# Reading a nanobody interface, mutation by mutation

The target is a beta-lactamase hydrolase-like protein phosphatase-like domain-containing protein from Alphaproteobacteria, and the sequence here may be just one domain of it. The binding site combines parts of several helices with neighboring loops and the C-terminal tail.

Target sequence: MSDFRFVTESLSVSPQVDPADMARAAAQGFVLVINNRPDGEDPGQPSSASVEAAARAAGMDYLHVPVRGGPTPDQVEIMRAAFEAAGGPVLAFCRSGTRSIVTWSIGQALAGVDRETLVAQGYAAGYDLSGVLPA

The binder is a 121-residue nanobody that meets this site with its three variable loops, CDR1, CDR2 and CDR3.

Starting sequence: EVQLLESGGGLVQPGGSLRLSCAASGFDDDYYFPSWVRQAPGKGPEWVSGIYLYYGTTFYADSVKGRFTISRDNSKNTLYLQMNSLRAEDTAVYYCARQLDLRIGSTLDYRGQGTLVTVSS

Predicted structure:
């Protein structure tokens, strides 16, 4: 059972989801699913295409922004634009949710949200962002 | 298969310097937070330093701040730890490590065999 971790009213993050989780995500009110995981990282990993098909069948939009290592500035901007355009809560995932929340948090920092707020939001969601964000 | 190989350790006098290297092989992407961890005899592991690739921001434990410098080759194949002003309490096996998972309570995903640093007069 995938664990959708609340970060803000606009974002929850999750470890790798299964296509079967998409109906539950839609029922919880998510409008967009963002996959931050490259295909083929682990044996048995659901493909982005299979998750996309399930997300769209459940009535959500879908975006694949595969992050390798830390996100690039272009990827941070793609994510920021997607959050702005979504018109509702976004579910983002990768292997552990780490790349999803890191990419989001960098975009928030660039938009002027202070580090202490972002670190606190990360902790409430179960992630330690203290080593990611500049002081 | 990911492999991490540390080198550059040895015996050095207090006040001396060493540069540790970590060669990485078996991966084509950098989806980890590179770091150095050390373990002194009879003690648990201690995080020493890390570097976040997006900003290039470096982080250090208080015990080494101002004396150690972490860096990475732009080719992404090698992580370094420059250790200056070494003290006896820096004696430890040094591991390079990566952390793919920032969830609270997670352990380091990978580390190498380690390289021994002994600081003794």
């Amino acid at each position: 059972m995938s664990d959708f971790r609340f970060v803000t009213e606009s974002l929850s993050v999750s470890p790798q989801v299964d296509p079967a989780d998409m109906a539950r995500a839609a029922a919880q009110g998510f409008v967009l699913v963002i996959n931050n995981r490259p295909d083929g990282e682990d044996p048995g990993q659901p493909s982005s295409a299979s998750v996309e098909a399930a997300a769209r069948a459940a009535g959500m939009d879908y975006l694949h922004v595969p992050v390798r290592g830390g996100p690039t500035p272009d990827q941070v901007e793609i994510m920021r634009a997607a959050f702005e355009a979504a018109g509702g809560p976004v579910l983002a995932f990768c292997r552990s949710g780490t790349r999803s929340i890191v990419t989001w948090s960098i975009g928030q920092a660039l938009a002027g949200v202070d580090r202490e707020t972002l670190v606190a939001q990360g902790y409430a969601a179960g992630y330690d962002l203290s080593g990611v964000l500049p002081a | 298969e990911v492999q991490l190989l540390e080198s550059g350790g040895g015996l050095v006098q207090p006040g001396g310097s060493l540069r540790l290297s970590c060669a990485a092989s078996g991966f084509d992407d950098d989806y980890y937070f590179p770091s150095w961890v050390r373990q002194a005899p009879g003690k648990g592991p201690e995080w020493v330093s890390g570097i976040y690739l997006y900003y290039g921001t470096t982080f250090y434990a208080d015990s080494v701040k101002g004396r150690f410098t972490i860096s990475r080759d732009n080719s992404k194949n090698t992580l370094y730890l420059q250790m200056n002003s070494l003290r006896a309490e820096d004696t430890a096996v040094y591991y390079c490590a990566r952390q793919l998972d920032l969830r609270i309570g997670s352990t380091l995903d990978y580390r190498g065999q380690g390289t021994l640093v002994t600081v003794s007069s």

Every structure and binding outcome below is predicted by computation, and none is measured. Each candidate adds a mutation to the template, the best design so far. Numbering runs sequentially along each chain and follows no antibody scheme.

## 1. Y54I

In CDR2, Y54 rests against target P71, T72, P73, V76 and I106. Is Y54I predicted to be the better binder?

No, it is predicted to be comparable, so the template stays. I54 only grazes target R68, and the nanobody shifts. Binder Y55 now meets target T72 and P73, which may offset the loss.

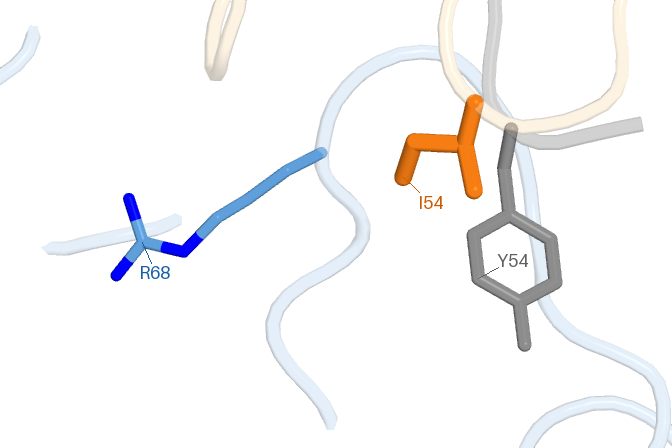
Y54I near target R68, with the old binder overlaid on the new pose, the old side chain in gray, the new in orange and target residues in blue. In every panel, a dashed line is a polar contact in that particular model; only those that persist from model to model count as bonds in the text.

## 2. D101R

D101, in CDR3, lies against target S96. Should we expect D101R to gain binding?

No, it loses predicted binding, and D101 is kept. The candidate has no reliable modelled placement, so its contacts are unknown. One possibility is that a long, positive side chain fits poorly near target R95 and R99.

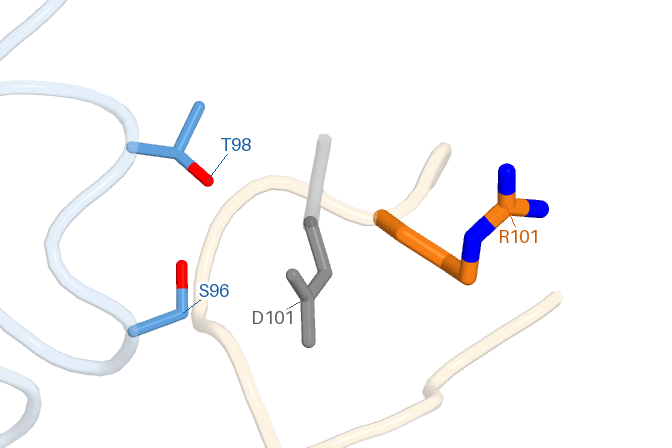
D101R overlaid on the earlier design's pose, beside target S96 and T98.

## 3. F59M

The ring of F59 in CDR2 covers target G131. In which direction does F59M push binding?

Nowhere: predicted binding stays put, as does the template. Methionine holds on to target G131 and also reaches P134, suggesting that a flexible nonpolar chain can stand in for the ring.

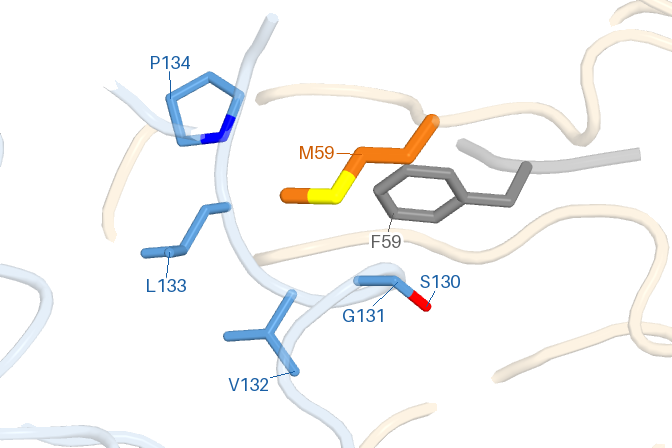
F59M beside the target stretch from S130 to P134.

## 4. Y55V

Y55, also in CDR2, contacts target I106 and P134. Does Y55V make a better predicted binder?

No, it ranks about level and is set aside. Valine merely brushes target P71 and T72 in a shifted pose. Binder Y54 leaves target P73 and V76 while binder L102 finds target V132, so gains and losses may cancel.

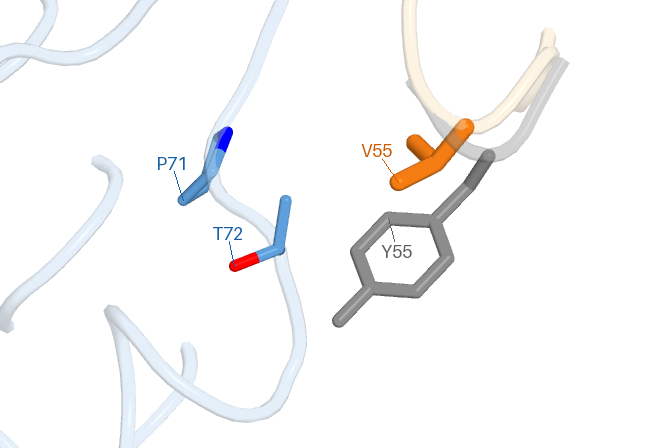
Y55V near target P71 and T72, with the old binder overlaid on the new pose.

## 5. D30W

In CDR1, D30 makes a backbone-to-backbone hydrogen bond with target G69. Should D30W count as a gain-of-binding mutation?

No, its predicted effect is neutral, and D30 remains. Tryptophan hardly touches G69, and the hydrogen bond is gone. The contacts don't explain why that costs nothing.

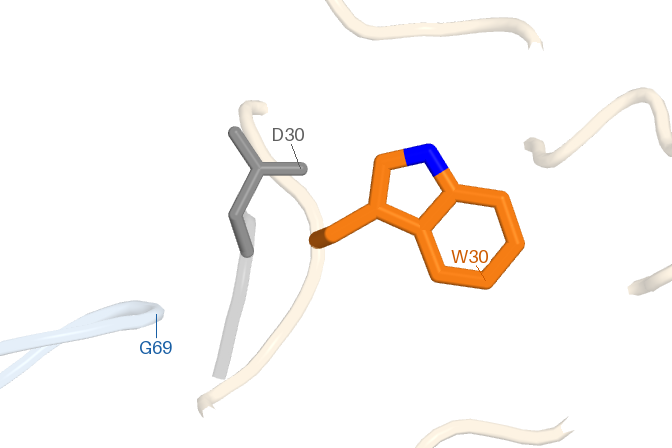
D30W beside target G69.

## 6. Y31V

Next along CDR1, Y31 leans on target R68. Which way does Y31V move binding?

Neither way in the prediction, so Y31 stays. Valine gives up R68 and only skims target G69. A new salt bridge between binder D30 and target R99 may make up the difference.

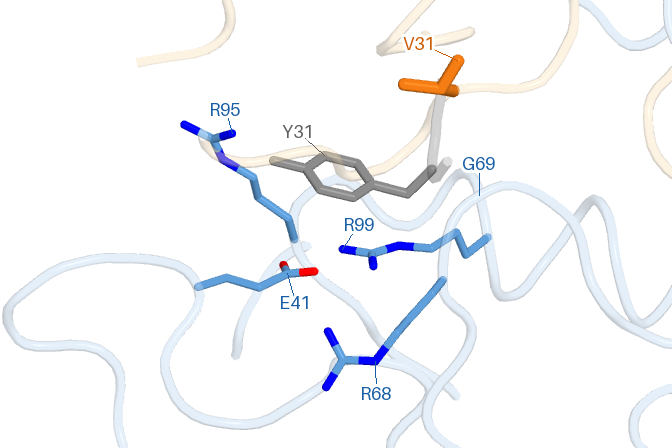
Y31V with target E41, R68, G69, R95 and R99.

## 7. L100N

L100 in CDR3 makes only glancing contact with target R95, S96 and T98. Is L100N predicted to bind better?

No, the two are predicted to be comparable, and the template holds. Asparagine stays just within reach of S96 and T98. Elsewhere, binder D101 loses target S96, while binder R103 escapes the like charge of target R5. Position 100 itself probably contributes little.

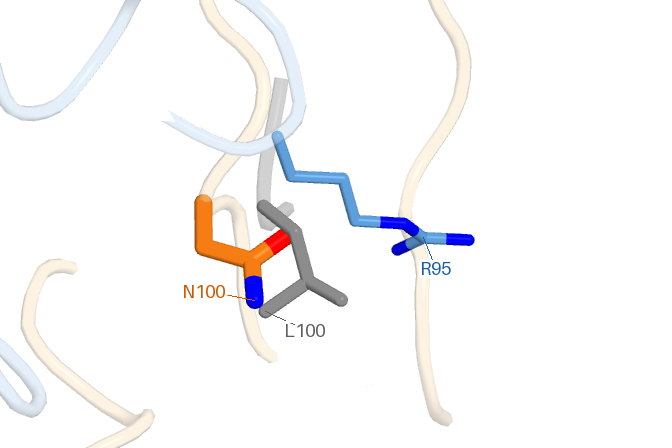
L100N near target R95.

## 8. Y52K

Y52 in CDR2 sits against the nonpolar target residues I106 and V132. Should Y52K be considered a gain in binding?

No, modelled binding is unchanged, and the mutation is dropped. Lysine lies against target G131 and hydrogen-bonds to its backbone, while binder F59 loses that glycine. Binder D30 gains a salt bridge to target R95. It looks like an even trade.

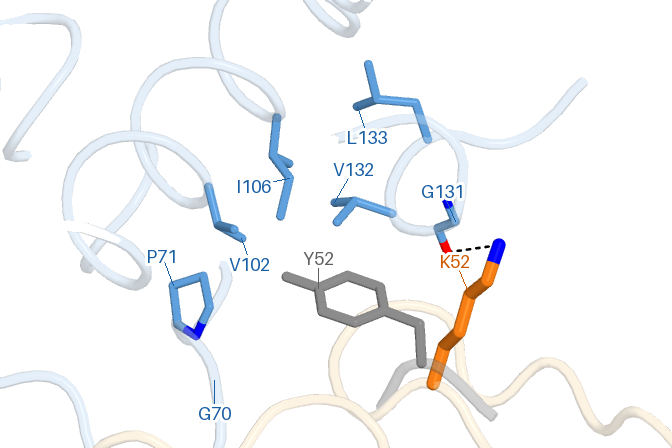
Y52K among target residues including I106, G131 and V132.

## 9. Y52S

Y52S replaces the same ring, still against target I106 and V132, with a small polar side chain. Where does this push binding?

Upward, by prediction, and Y52S enters the template. Serine retains V132. Over in CDR1, D30 gains a hydrogen bond to target S96, plus packing and a salt bridge with R99, although binder Y54 loses target T72 and binder D101 loses S96. The small residue may let the loops settle in a way that tyrosine and lysine do not.

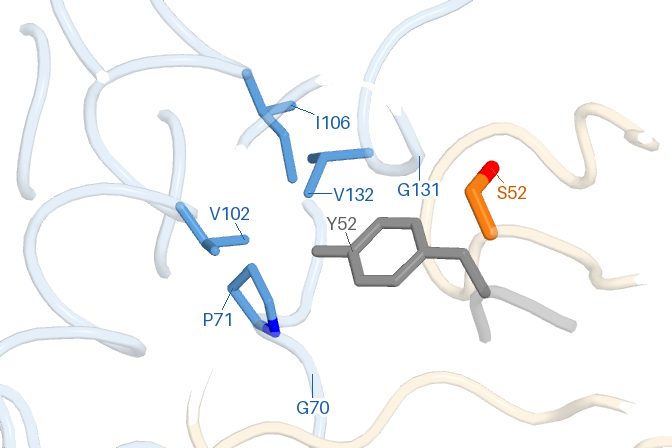
Y52S with target G70, P71, V102, I106, G131 and V132.

## 10. D28P

In this template, D28 of CDR1 touches target R68 and forms a salt bridge with it. Is D28P the better predicted binder?

No, it comes out comparable and is not kept. Proline has no lasting target contact, and binder D30 loses its hydrogen bond to target S96. These polar interactions may be worth little because water competes for the same groups.

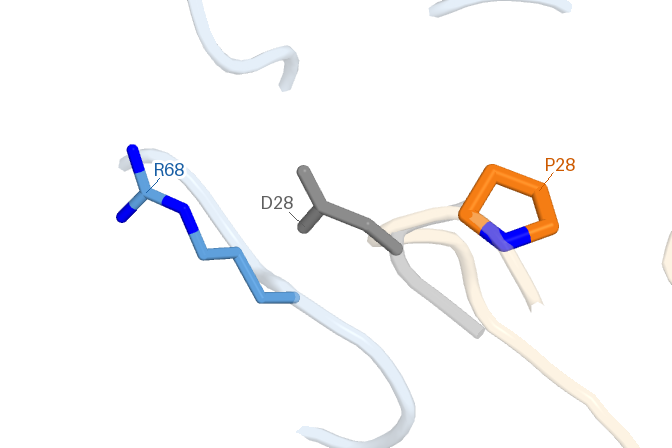
D28P near target R68.

## 11. F33I

F33 in CDR1 presses on target G131. Should F33I be called a gain-of-binding mutation?

Yes, the predicted gain is large, and F33I joins Y52S in the template. Isoleucine touches the same glycine. Binder D29 now meets target E41, while binder D30 loses its hydrogen bond to target S96 and its packing against R99. A smaller side chain might sit more comfortably against the target's tail, but the contacts don't explain so large an effect.

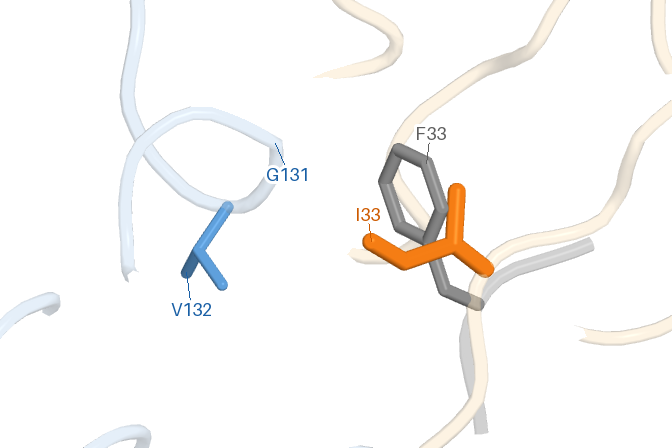
F33I beside target G131 and V132.

## 12. Y54V

Binder Y54 now lies across target P73, V76 and I106, a nonpolar helical patch. In which direction does Y54V send binding?

Steeply downward in the prediction, so Y54 stays. Valine contacts only target P71, the pose shifts, and binder D29 loses its backbone hydrogen bond to target G69. Valine is probably too short to span the patch. The similar Y54I is predicted to be neutral in the starting design, which suggests that the present arrangement depends more on the ring.

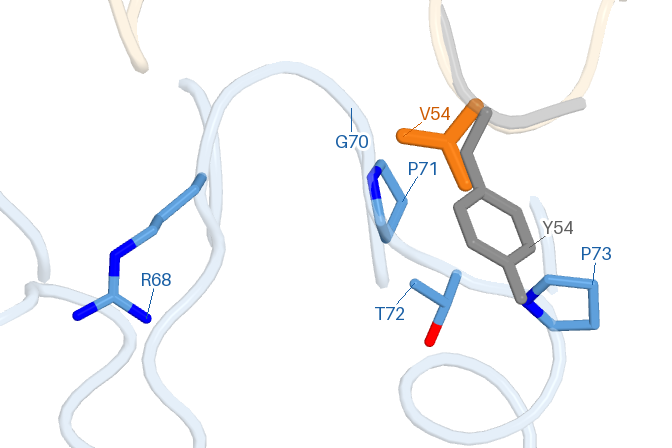
Y54V with target R68 and G70 through P73, the old binder overlaid on the new pose.

## 13. L53Y

L53 in CDR2 scarcely reaches target G70. Is L53Y predicted to be the better binder?

No, it is predicted to be far worse, and L53 remains. Tyrosine does settle against G70, but binder Y54 loses target P73, and binder D29 loses its contact with target E41 and its backbone hydrogen bond to R99. The extra bulk seems to disturb more useful interactions.

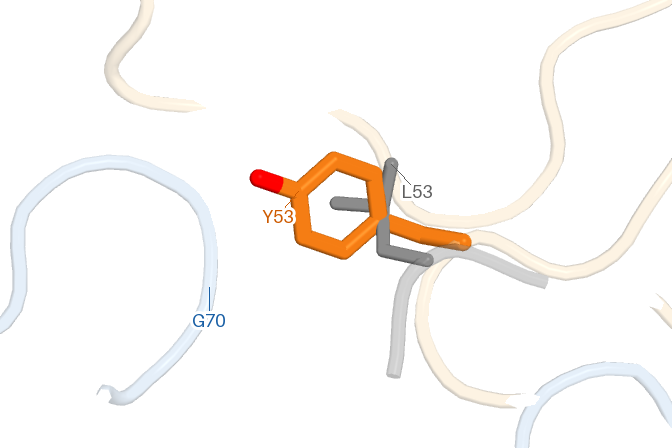
L53Y beside target G70.

## 14. Y54M

Y54M swaps the ring on target P73, V76 and I106 for a flexible nonpolar chain. Should we expect a gain in binding?

No, the predicted loss is large, and the template is unchanged. Methionine keeps I106 and touches target G70 and P71, but leaves P73 and V76. Binder D29 also loses its backbone hydrogen bond to target R99. Together with Y54V, this suggests that shape matters here as well as nonpolar character.

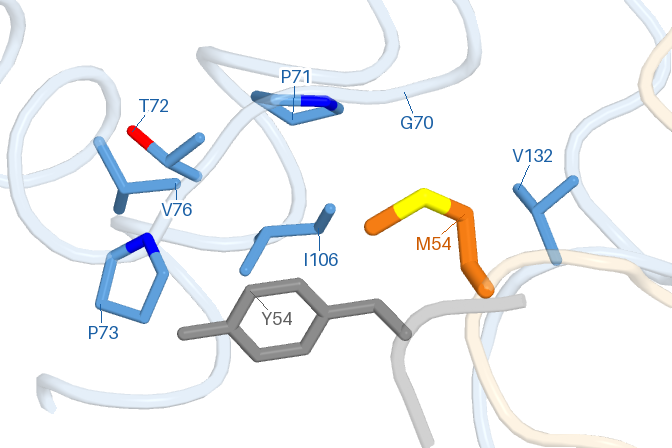
Y54M with target G70 through P73, V76, I106 and V132.

## 15. Y55F

Binder Y55 now nestles among target I106, L110, L133 and P134, and hydrogen-bonds to the I106 backbone. Which way does Y55F, which removes its hydroxyl, push binding?

Upward, as modelled, and Y55F is carried forward. Phenylalanine gives up the hydrogen bond but keeps the packing and adds target A109. In such nonpolar surroundings, burying a hydroxyl probably costs more than its bond repays.

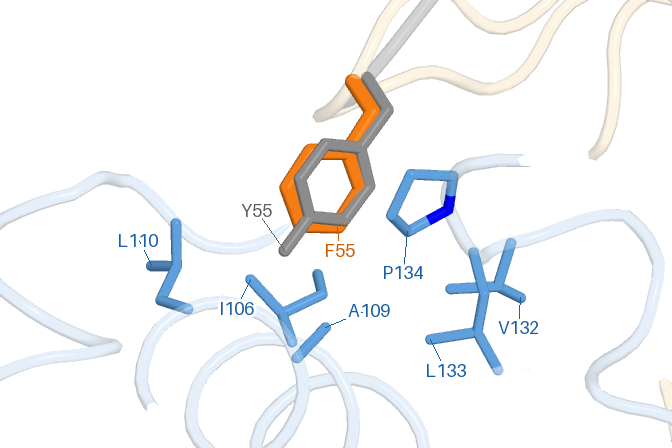
Y55F among target I106, A109, L110, V132, L133 and P134.

## 16. I104P

I104 in CDR3 fits against target Y123, G126 and Y127, and shares a backbone hydrogen bond with G126. Is I104P predicted to bind better?

No, it is predicted to be worse, so I104 stays. Proline only grazes G126, and binder L102 loses its backbone hydrogen bond to target T98. Proline has no amide hydrogen to donate and restricts backbone shape, which likely upsets this stretch of the loop.

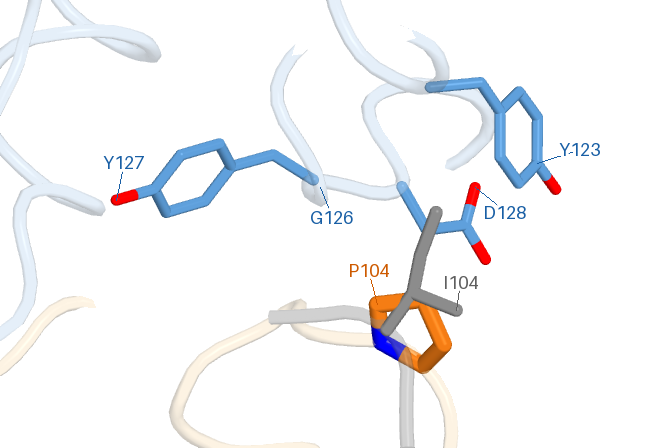
I104P beside target Y123, G126, Y127 and D128.

## What this target wants from a binder

The best design carries F33I/Y52S/Y55F. It has a confidently modelled interface and is predicted to bind far better than the start.

Final sequence: EVQLLESGGGLVQPGGSLRLSCAASGFDDDYYIPSWVRQAPGKGPEWVSGISLYFGTTFYADSVKGRFTISRDNSKNTLYLQMNSLRAEDTAVYYCARQLDLRIGSTLDYRGQGTLVTVSS

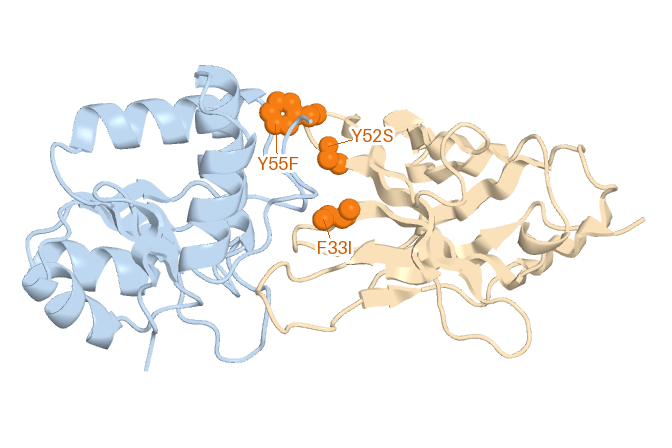
The final complex, with the target in pale blue, the binder in pale orange and the F33I/Y52S/Y55F side chains as orange spheres.

The predictions favor neighboring aromatic rings in CDR2: tyrosine at 54 over target P73, V76, I106 and L110, and phenylalanine at 55 between the I106–L110 helix and the tail. Near target G131 and V132 they favor less bulk, with isoleucine at binder position 33 and serine at 52. Position 59 accepts phenylalanine or methionine, at least in the starting design.

In the favored arrangement, the backbones of binder L102 and I104 pair with target D128 and G126, and I104 supplies a nonpolar side chain for target Y123 and Y127. In CDR1, D29 makes backbone hydrogen bonds to target G69 and R99, and D30 offers a negative charge to R95 and R99, although no candidate isolates the value of those bonds.

The predictions argue against valine or methionine at binder position 54, tyrosine at 53, arginine at 101 and proline at 104. They also suggest that tolerance depends on the template: a position that accepts change in one design can become important once the residues around it change.